# Nanobody substitutions against a Snodgrassella cytoplasmic protein

How does a binder cover an oily surface that has charges all around it? The target, a cytoplasmic protein from Snodgrassella, offers a largely helical site where phenylalanine, leucine and methionine lie among acidic and basic side chains. Burying hydrocarbon is favorable, but taking water from a charged group is costly unless a new partner replaces it.

The target sequence: MIKDPKIAEEVKDLMFKITNELNESLFKVRDCCPQDEFNAYRRVVGHIMSEMFDFLAPLFHEHPELKPKEWD

The starting nanobody: QVQLVESGGGLVQPGGSLRLSCAASGRDSDADDIFAMAWFRQAPGQGLEAVATIYFHRGLTYYADSVKGRFTISRDNSKNTLYLQMNSLRAEDTAVYYCAARRFFDPFSRYWGQGTLVTVSS

Computed backbone of the complex, before any changes:
Amino acid sequence: MIKDPKIAEEVKDLMFKITNELNESLFKVRDCCPQDEFNAYRRVVGHIMSEMFDFLAPLFHEHPELKPKEWD
Amino acid sequence: QVQLVESGGGLVQPGGSLRLSCAASGRDSDADDIFAMAWFRQAPGQGLEAVATIYFHRGLTYYADSVKGRFTISRDNSKNTLYLQMNSLRAEDTAVYYCAARRFFDPFSRYWGQGTLVTVSS
């Protein structure tokens, strides 16, 4: 568990940026690639987002002030 | 667009059990985009409380302290169906229970069901 609130915020900001960029790539693959390619890519993104959100939940428990309102 | 429909609420005595269900569906397989689901509850005159969350990939679960050891969140992967097994129910568990989901393409927002009422009373 990251205790330092400045470092926790930096990690949270990085993970949110990654989530946004992965989401942008999902739109592109869905729109530009066959369904089977999209399904395979979405599965990989699902793995990544699950790991990041699984980490962020206890991070926000430790640092409630970093939790965005839409998180809940 | 994802639709969530809760069921299984009702009246139960203290110490009793209930199992809530939440069926997820959507147009054009949008329910396949779900990567996390949760149960929330709202007692009369109170704010919304997160009860339990499950993240699909690792199956990691989180519970509110007030329900740990009594409630179990789970899902049926083949049907996009979420469950909440509620045991050892207490009067303070009385609330409307809402199913919620996060999906790809809008991962920071939640989709919500209509709610199902659970009343724990003698």

All structures and binding outcomes here are computed predictions, not measurements. Residues are numbered sequentially along each chain, without an antibody scheme, and every substitution is in the binder.

1. With threonine in place of Arg58 and leucine in place of Arg110, how well does the nanobody bind? Far better, by prediction. In CDR2, Thr58 gives up a salt bridge to target Glu51 and lies against that residue and Ser50. In CDR3, Leu110 loses a hydrogen bond to the target's Trp71 backbone but still meets Asp72, while binder Phe108 gains contact with Trp71. Neither substitution can be credited alone, and both enter the running best.

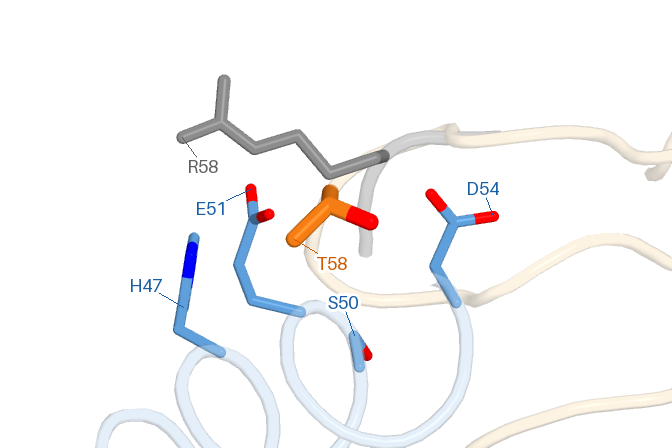
Threonine (orange) in place of Arg58 (gray), with target His47, Ser50, Glu51 and Asp54 (blue). These views use one predicted model apiece and draw its polar contacts as dashes; the description keeps to bonds found in a majority of the models.

2. Were the binder to carry glycine in place of His57, how would it fare against the running best? Far worse, the prediction says. This CDR2 histidine rests on target Arg43, Gly46 and His47, with a backbone hydrogen bond to His47. Glycine offers only a backbone bond to target Ser50, so the missing ring and a looser loop may both matter.

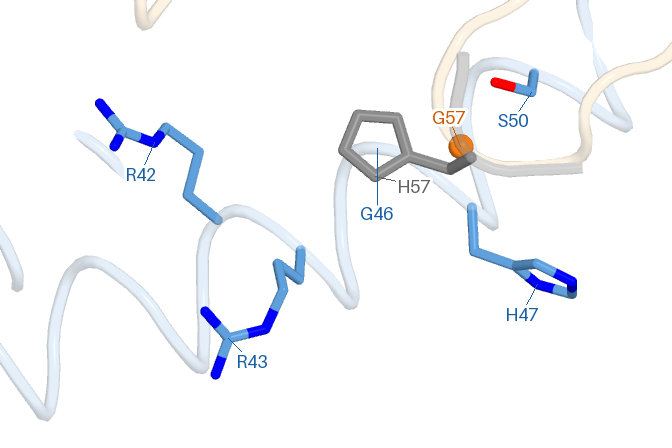
Glycine in place of His57, with target Arg43, Gly46, His47 and Ser50.

3. Is isoleucine in place of Pro107 affinity-enhancing, affinity-reducing or neutral? It is predicted to reduce affinity. Isoleucine keeps this CDR3 position's contacts with target Thr19, Asn23 and Met49 and adds Phe53, but binder Arg102 and Phe108 stop packing against target Trp71. Proline's rigid ring may help position those neighbors.

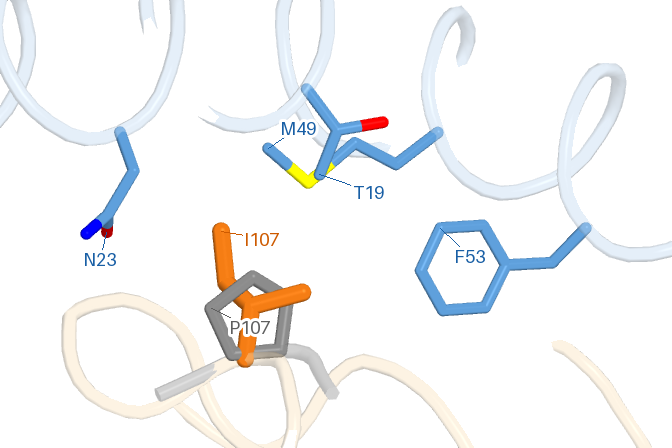
Isoleucine in place of Pro107, with target Thr19, Asn23, Met49 and Phe53.

4. If the running best acquires aspartate in place of Ser29, which way does binding move? It is expected to stay flat. The CDR1 serine only grazes target Arg42, and aspartate finds no lasting partner despite its complementary charge. Ser29 stays.

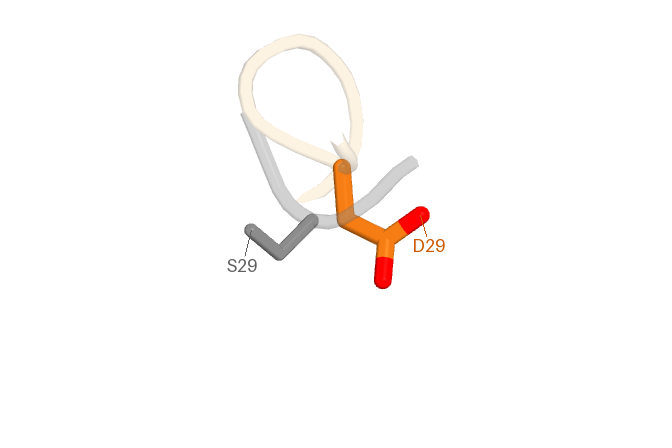
Aspartate in place of Ser29, with no target residue near enough to draw.

5. Do glycine in place of His57 and aspartate in place of Arg102 help or hurt? They hurt predicted binding badly. In the running best, Arg102 of CDR3 lies against target Phe53 and Trp71 and hydrogen-bonds to the latter's backbone. This mutant reverses that charge and removes the histidine ring too. It cannot be placed reliably on the target, so its contacts are unknown.

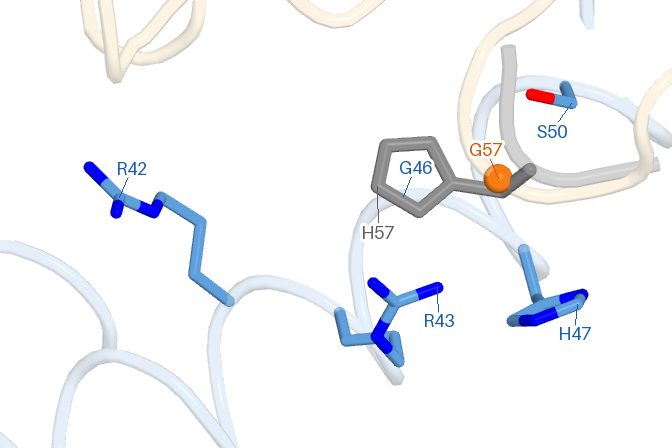
Glycine in place of His57, with target Arg42, Arg43, Gly46, His47 and Ser50.

6. After histidine in place of Arg102 and leucine in place of Phe105, how well does the binder hold? Much less well, as modelled. Phe105 of CDR3 normally nestles among target Leu26, Phe27, Arg30 and Phe38, its backbone bonded to Asn23. Leucine may fill that space poorly, but no trustworthy arrangement emerges, and the change at 102 could suffice to explain the loss.

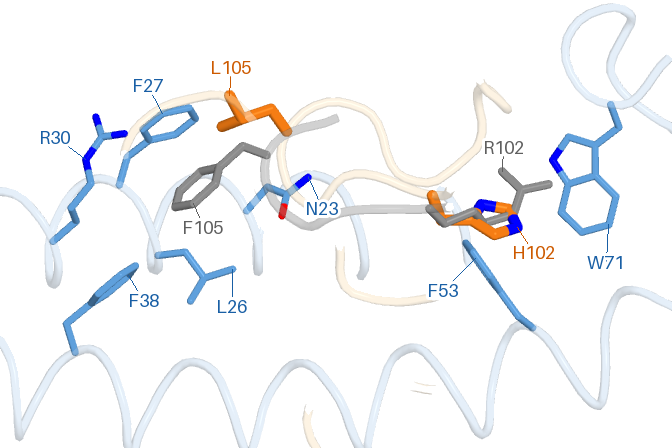
Histidine in place of Arg102 and leucine in place of Phe105, with target Leu26, Phe27, Phe38, Phe53 and Trp71.

7. How would a mutant with only glycine in place of Arg102 fare? Far worse in the computation, which settles on no dependable complex. This isolates the arginine, whose long side chain probably matters for reaching across target Phe53 to the backbone of Trp71.

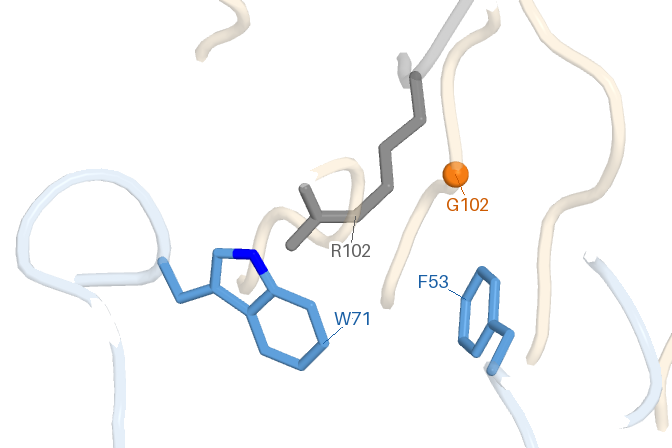
Glycine in place of Arg102, with target Phe53 and Trp71.

8. Does asparagine in place of Thr61 count as enhancing, reducing or neutral? Neutral, in predicted affinity. The CDR2 threonine merely brushes target Asp54, and asparagine makes no consistent contact, so little seems at stake. Thr61 is kept.

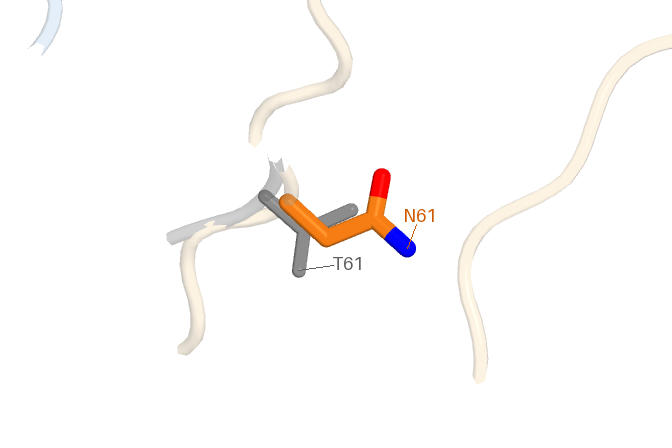
Asparagine in place of Thr61, with no target residue close enough to show.

9. Suppose the running best takes glutamate in place of Asp33 and leucine in place of Phe105: where does binding go? Sharply downward, by prediction. Asp33 of CDR1 ordinarily forms a salt bridge with target Arg42. Glutamate keeps the charge but lengthens the reach, while leucine removes an aromatic ring. The mutant's placement is too uncertain to read, and the blame cannot be divided.

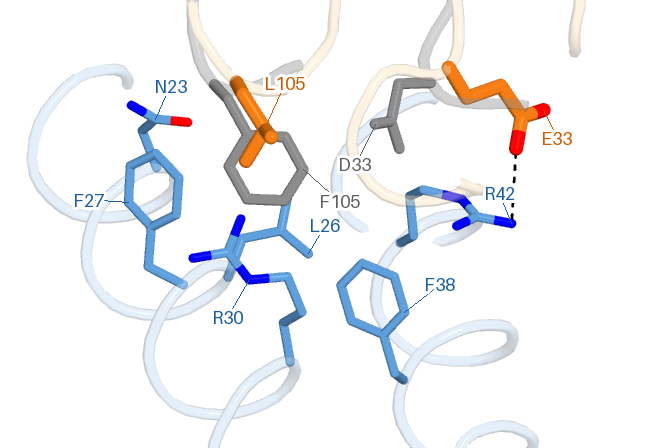
Glutamate in place of Asp33 and leucine in place of Phe105, with target Leu26, Phe27, Phe38 and Arg42.

10. Does histidine in place of Tyr55 help or hurt? It is predicted to hurt greatly. Either ring at this CDR2 position touches target Ser50, Phe53 and Asp54, but the hydrogen bond shifts from the Phe53 backbone to Asp54. Tyrosine's greater length and its hydroxyl may suit this spot more precisely.

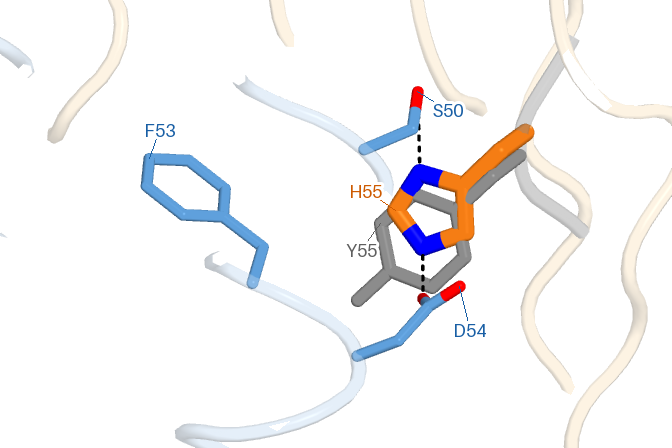
Histidine in place of Tyr55, with target Ser50, Phe53 and Asp54.

11. With serine in place of Thr58 and valine in place of Phe104, how well does the mutant bind? Far less well, as computed. Phe104 of CDR3 spans target Leu26, Arg42, Val45, Gly46 and Met49. Valine gains a backbone hydrogen bond to target Asn23 but no longer reaches Arg42 or Gly46. Ser58 only skims the surface, and contacts shift elsewhere in CDR1 and CDR2. Lost bulk at either position could be responsible.

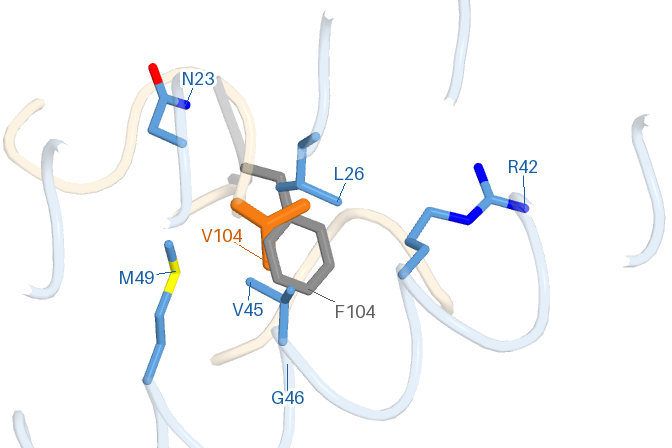
Valine in place of Phe104, with target Asn23, Leu26, Arg42, Val45, Gly46 and Met49.

12. Were the binder to carry tryptophan in place of Phe35, how would it compare? It is expected to be on par with the running best. Both rings at this CDR1 position cover target Met49 and Phe53, suggesting room for a larger aromatic, although binder Arg102 and Phe108 lose their packing against target Trp71. Phe35 remains.

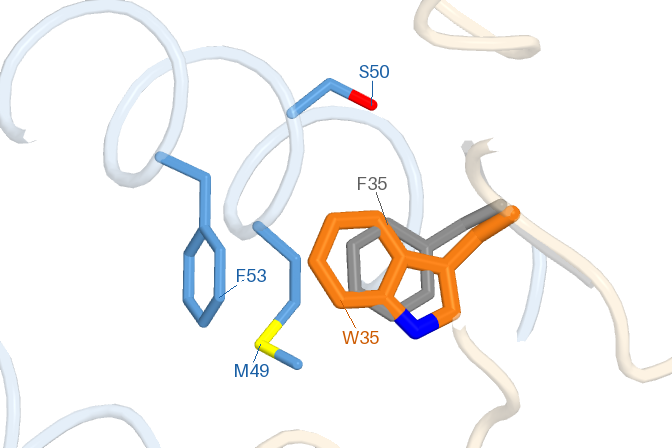
Tryptophan in place of Phe35, with target Met49, Ser50 and Phe53.

13. How should we classify histidine in place of Leu60 together with alanine in place of Arg102? As strongly affinity-reducing, in prediction. In CDR2, His60 trades leucine's packing against target Glu51 and Asp54 for a hydrogen bond to Asp54. Ala102 has no stable contact, and binder Phe40 and Leu110 let go of target Asp72. Losing the arginine is a plausible cause, though His60 may contribute.

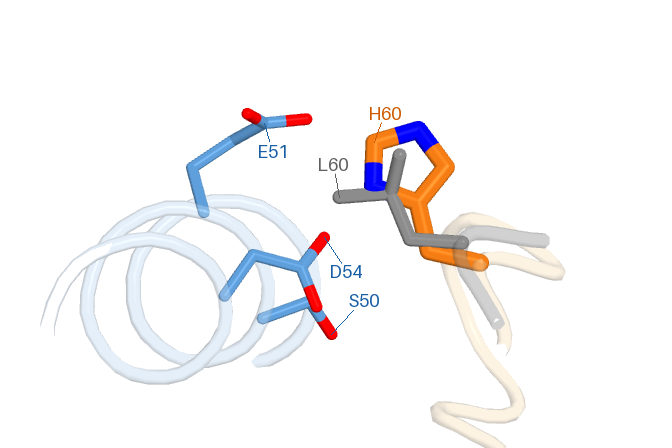
Histidine in place of Leu60, with target Ser50, Glu51 and Asp54.

14. Given glutamate in place of Asp33 and tyrosine in place of Phe35, which direction does binding take? The predicted direction is steeply down. The salt bridge to target Arg42 dwindles to a glancing touch, while Tyr35 still covers target Met49 and Phe53. That casts suspicion on glutamate, without excluding a cost from tyrosine's hydroxyl.

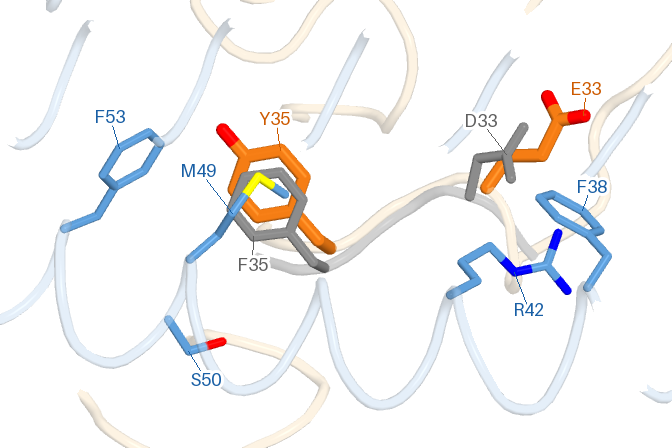
Glutamate in place of Asp33 and tyrosine in place of Phe35, with target Arg42, Met49 and Phe53.

15. Does leucine in place of Ala31 help or hurt? It helps predicted binding. Neither side chain at this CDR1 position keeps in touch with the target, so the contacts do not explain the gain. Leu31 joins the running best.

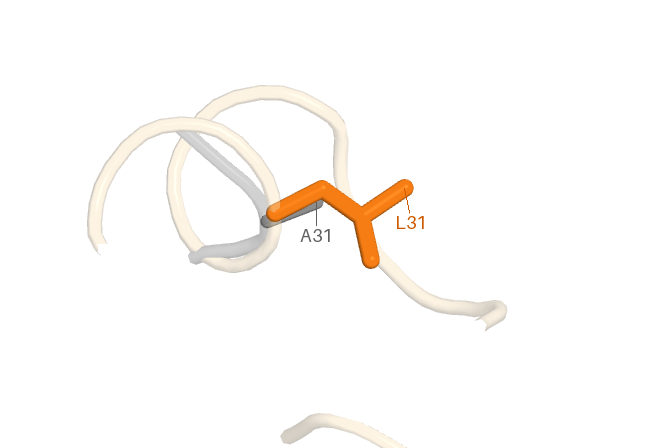
Leucine in place of Ala31, with no target residue near enough to draw.

16. After serine in place of Asp106 and leucine in place of Phe108, how well does the nanobody bind? Better than before, as modelled. Position 106 of CDR3 only grazes target Asn23 either way. Leu108 retains target Phe16, Thr19 and Trp71 and exchanges Asn20 for Phe53, while binder Trp112 now meets target Asp72. A closer hydrophobic fit or the removal of a charge might be the reason, and both substitutions are carried forward.

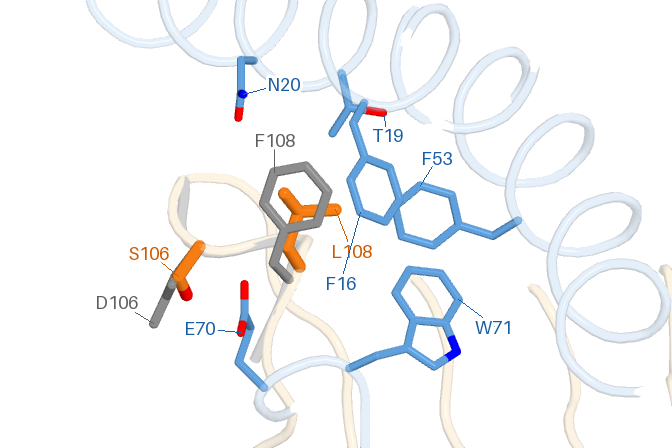
Serine in place of Asp106 and leucine in place of Phe108, with target Phe16, Thr19, Phe53 and Trp71.

17. How would this running best fare with isoleucine in place of Pro107? Far worse, by prediction. Both residues touch target Thr19, Asn23, Met49 and Phe53, yet binder Phe104 loses target Met49, and binder Leu108 loses target Thr19 and Trp71. Again proline appears to organize the surrounding loop, and it stays.

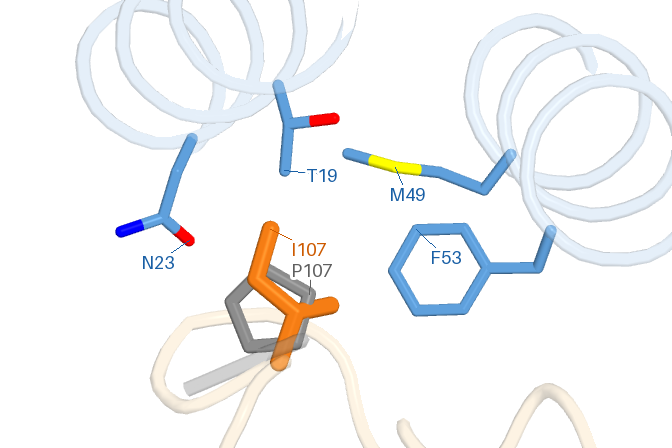
Isoleucine in place of Pro107, with target Thr19, Asn23, Met49 and Phe53.

The best design overall is mutant 16, which carries Leu31, Thr58, Ser106, Leu108 and Leu110. Its interface is modelled with confidence, and it is predicted to bind far better than the start.

Its sequence: QVQLVESGGGLVQPGGSLRLSCAASGRDSDLDDIFAMAWFRQAPGQGLEAVATIYFHTGLTYYADSVKGRFTISRDNSKNTLYLQMNSLRAEDTAVYYCAARRFFSPLSLYWGQGTLVTVSS

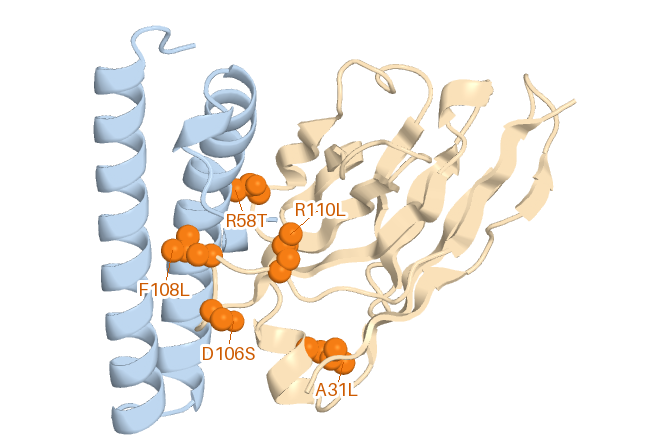
The whole final complex, with the target pale blue, the binder pale orange and side chains that differ from the start as orange spheres.

What, then, does this target want from a binder? The predictions favor a CDR3 that lays hydrophobic side chains across the helices, with proline at 107 and arginine at 102 reaching target Trp71. In CDR2 they favor tyrosine at 55 and histidine at 57, which combine ring packing with hydrogen bonds. They also support keeping phenylalanine at 104 and 105 and aspartate at 33, opposite target Arg42, although that evidence comes only from paired substitutions.

The favored changes are Thr58 with Leu110, Ser106 with Leu108, and Leu31 alone. Binder position 35 accepts phenylalanine or tryptophan, and the peripheral substitutions at 29 and 61 make little predicted difference. The predictions argue against stripping 57 or 102 to glycine, replacing the proline with isoleucine, or assuming that a side chain touching the same target residues will serve equally well.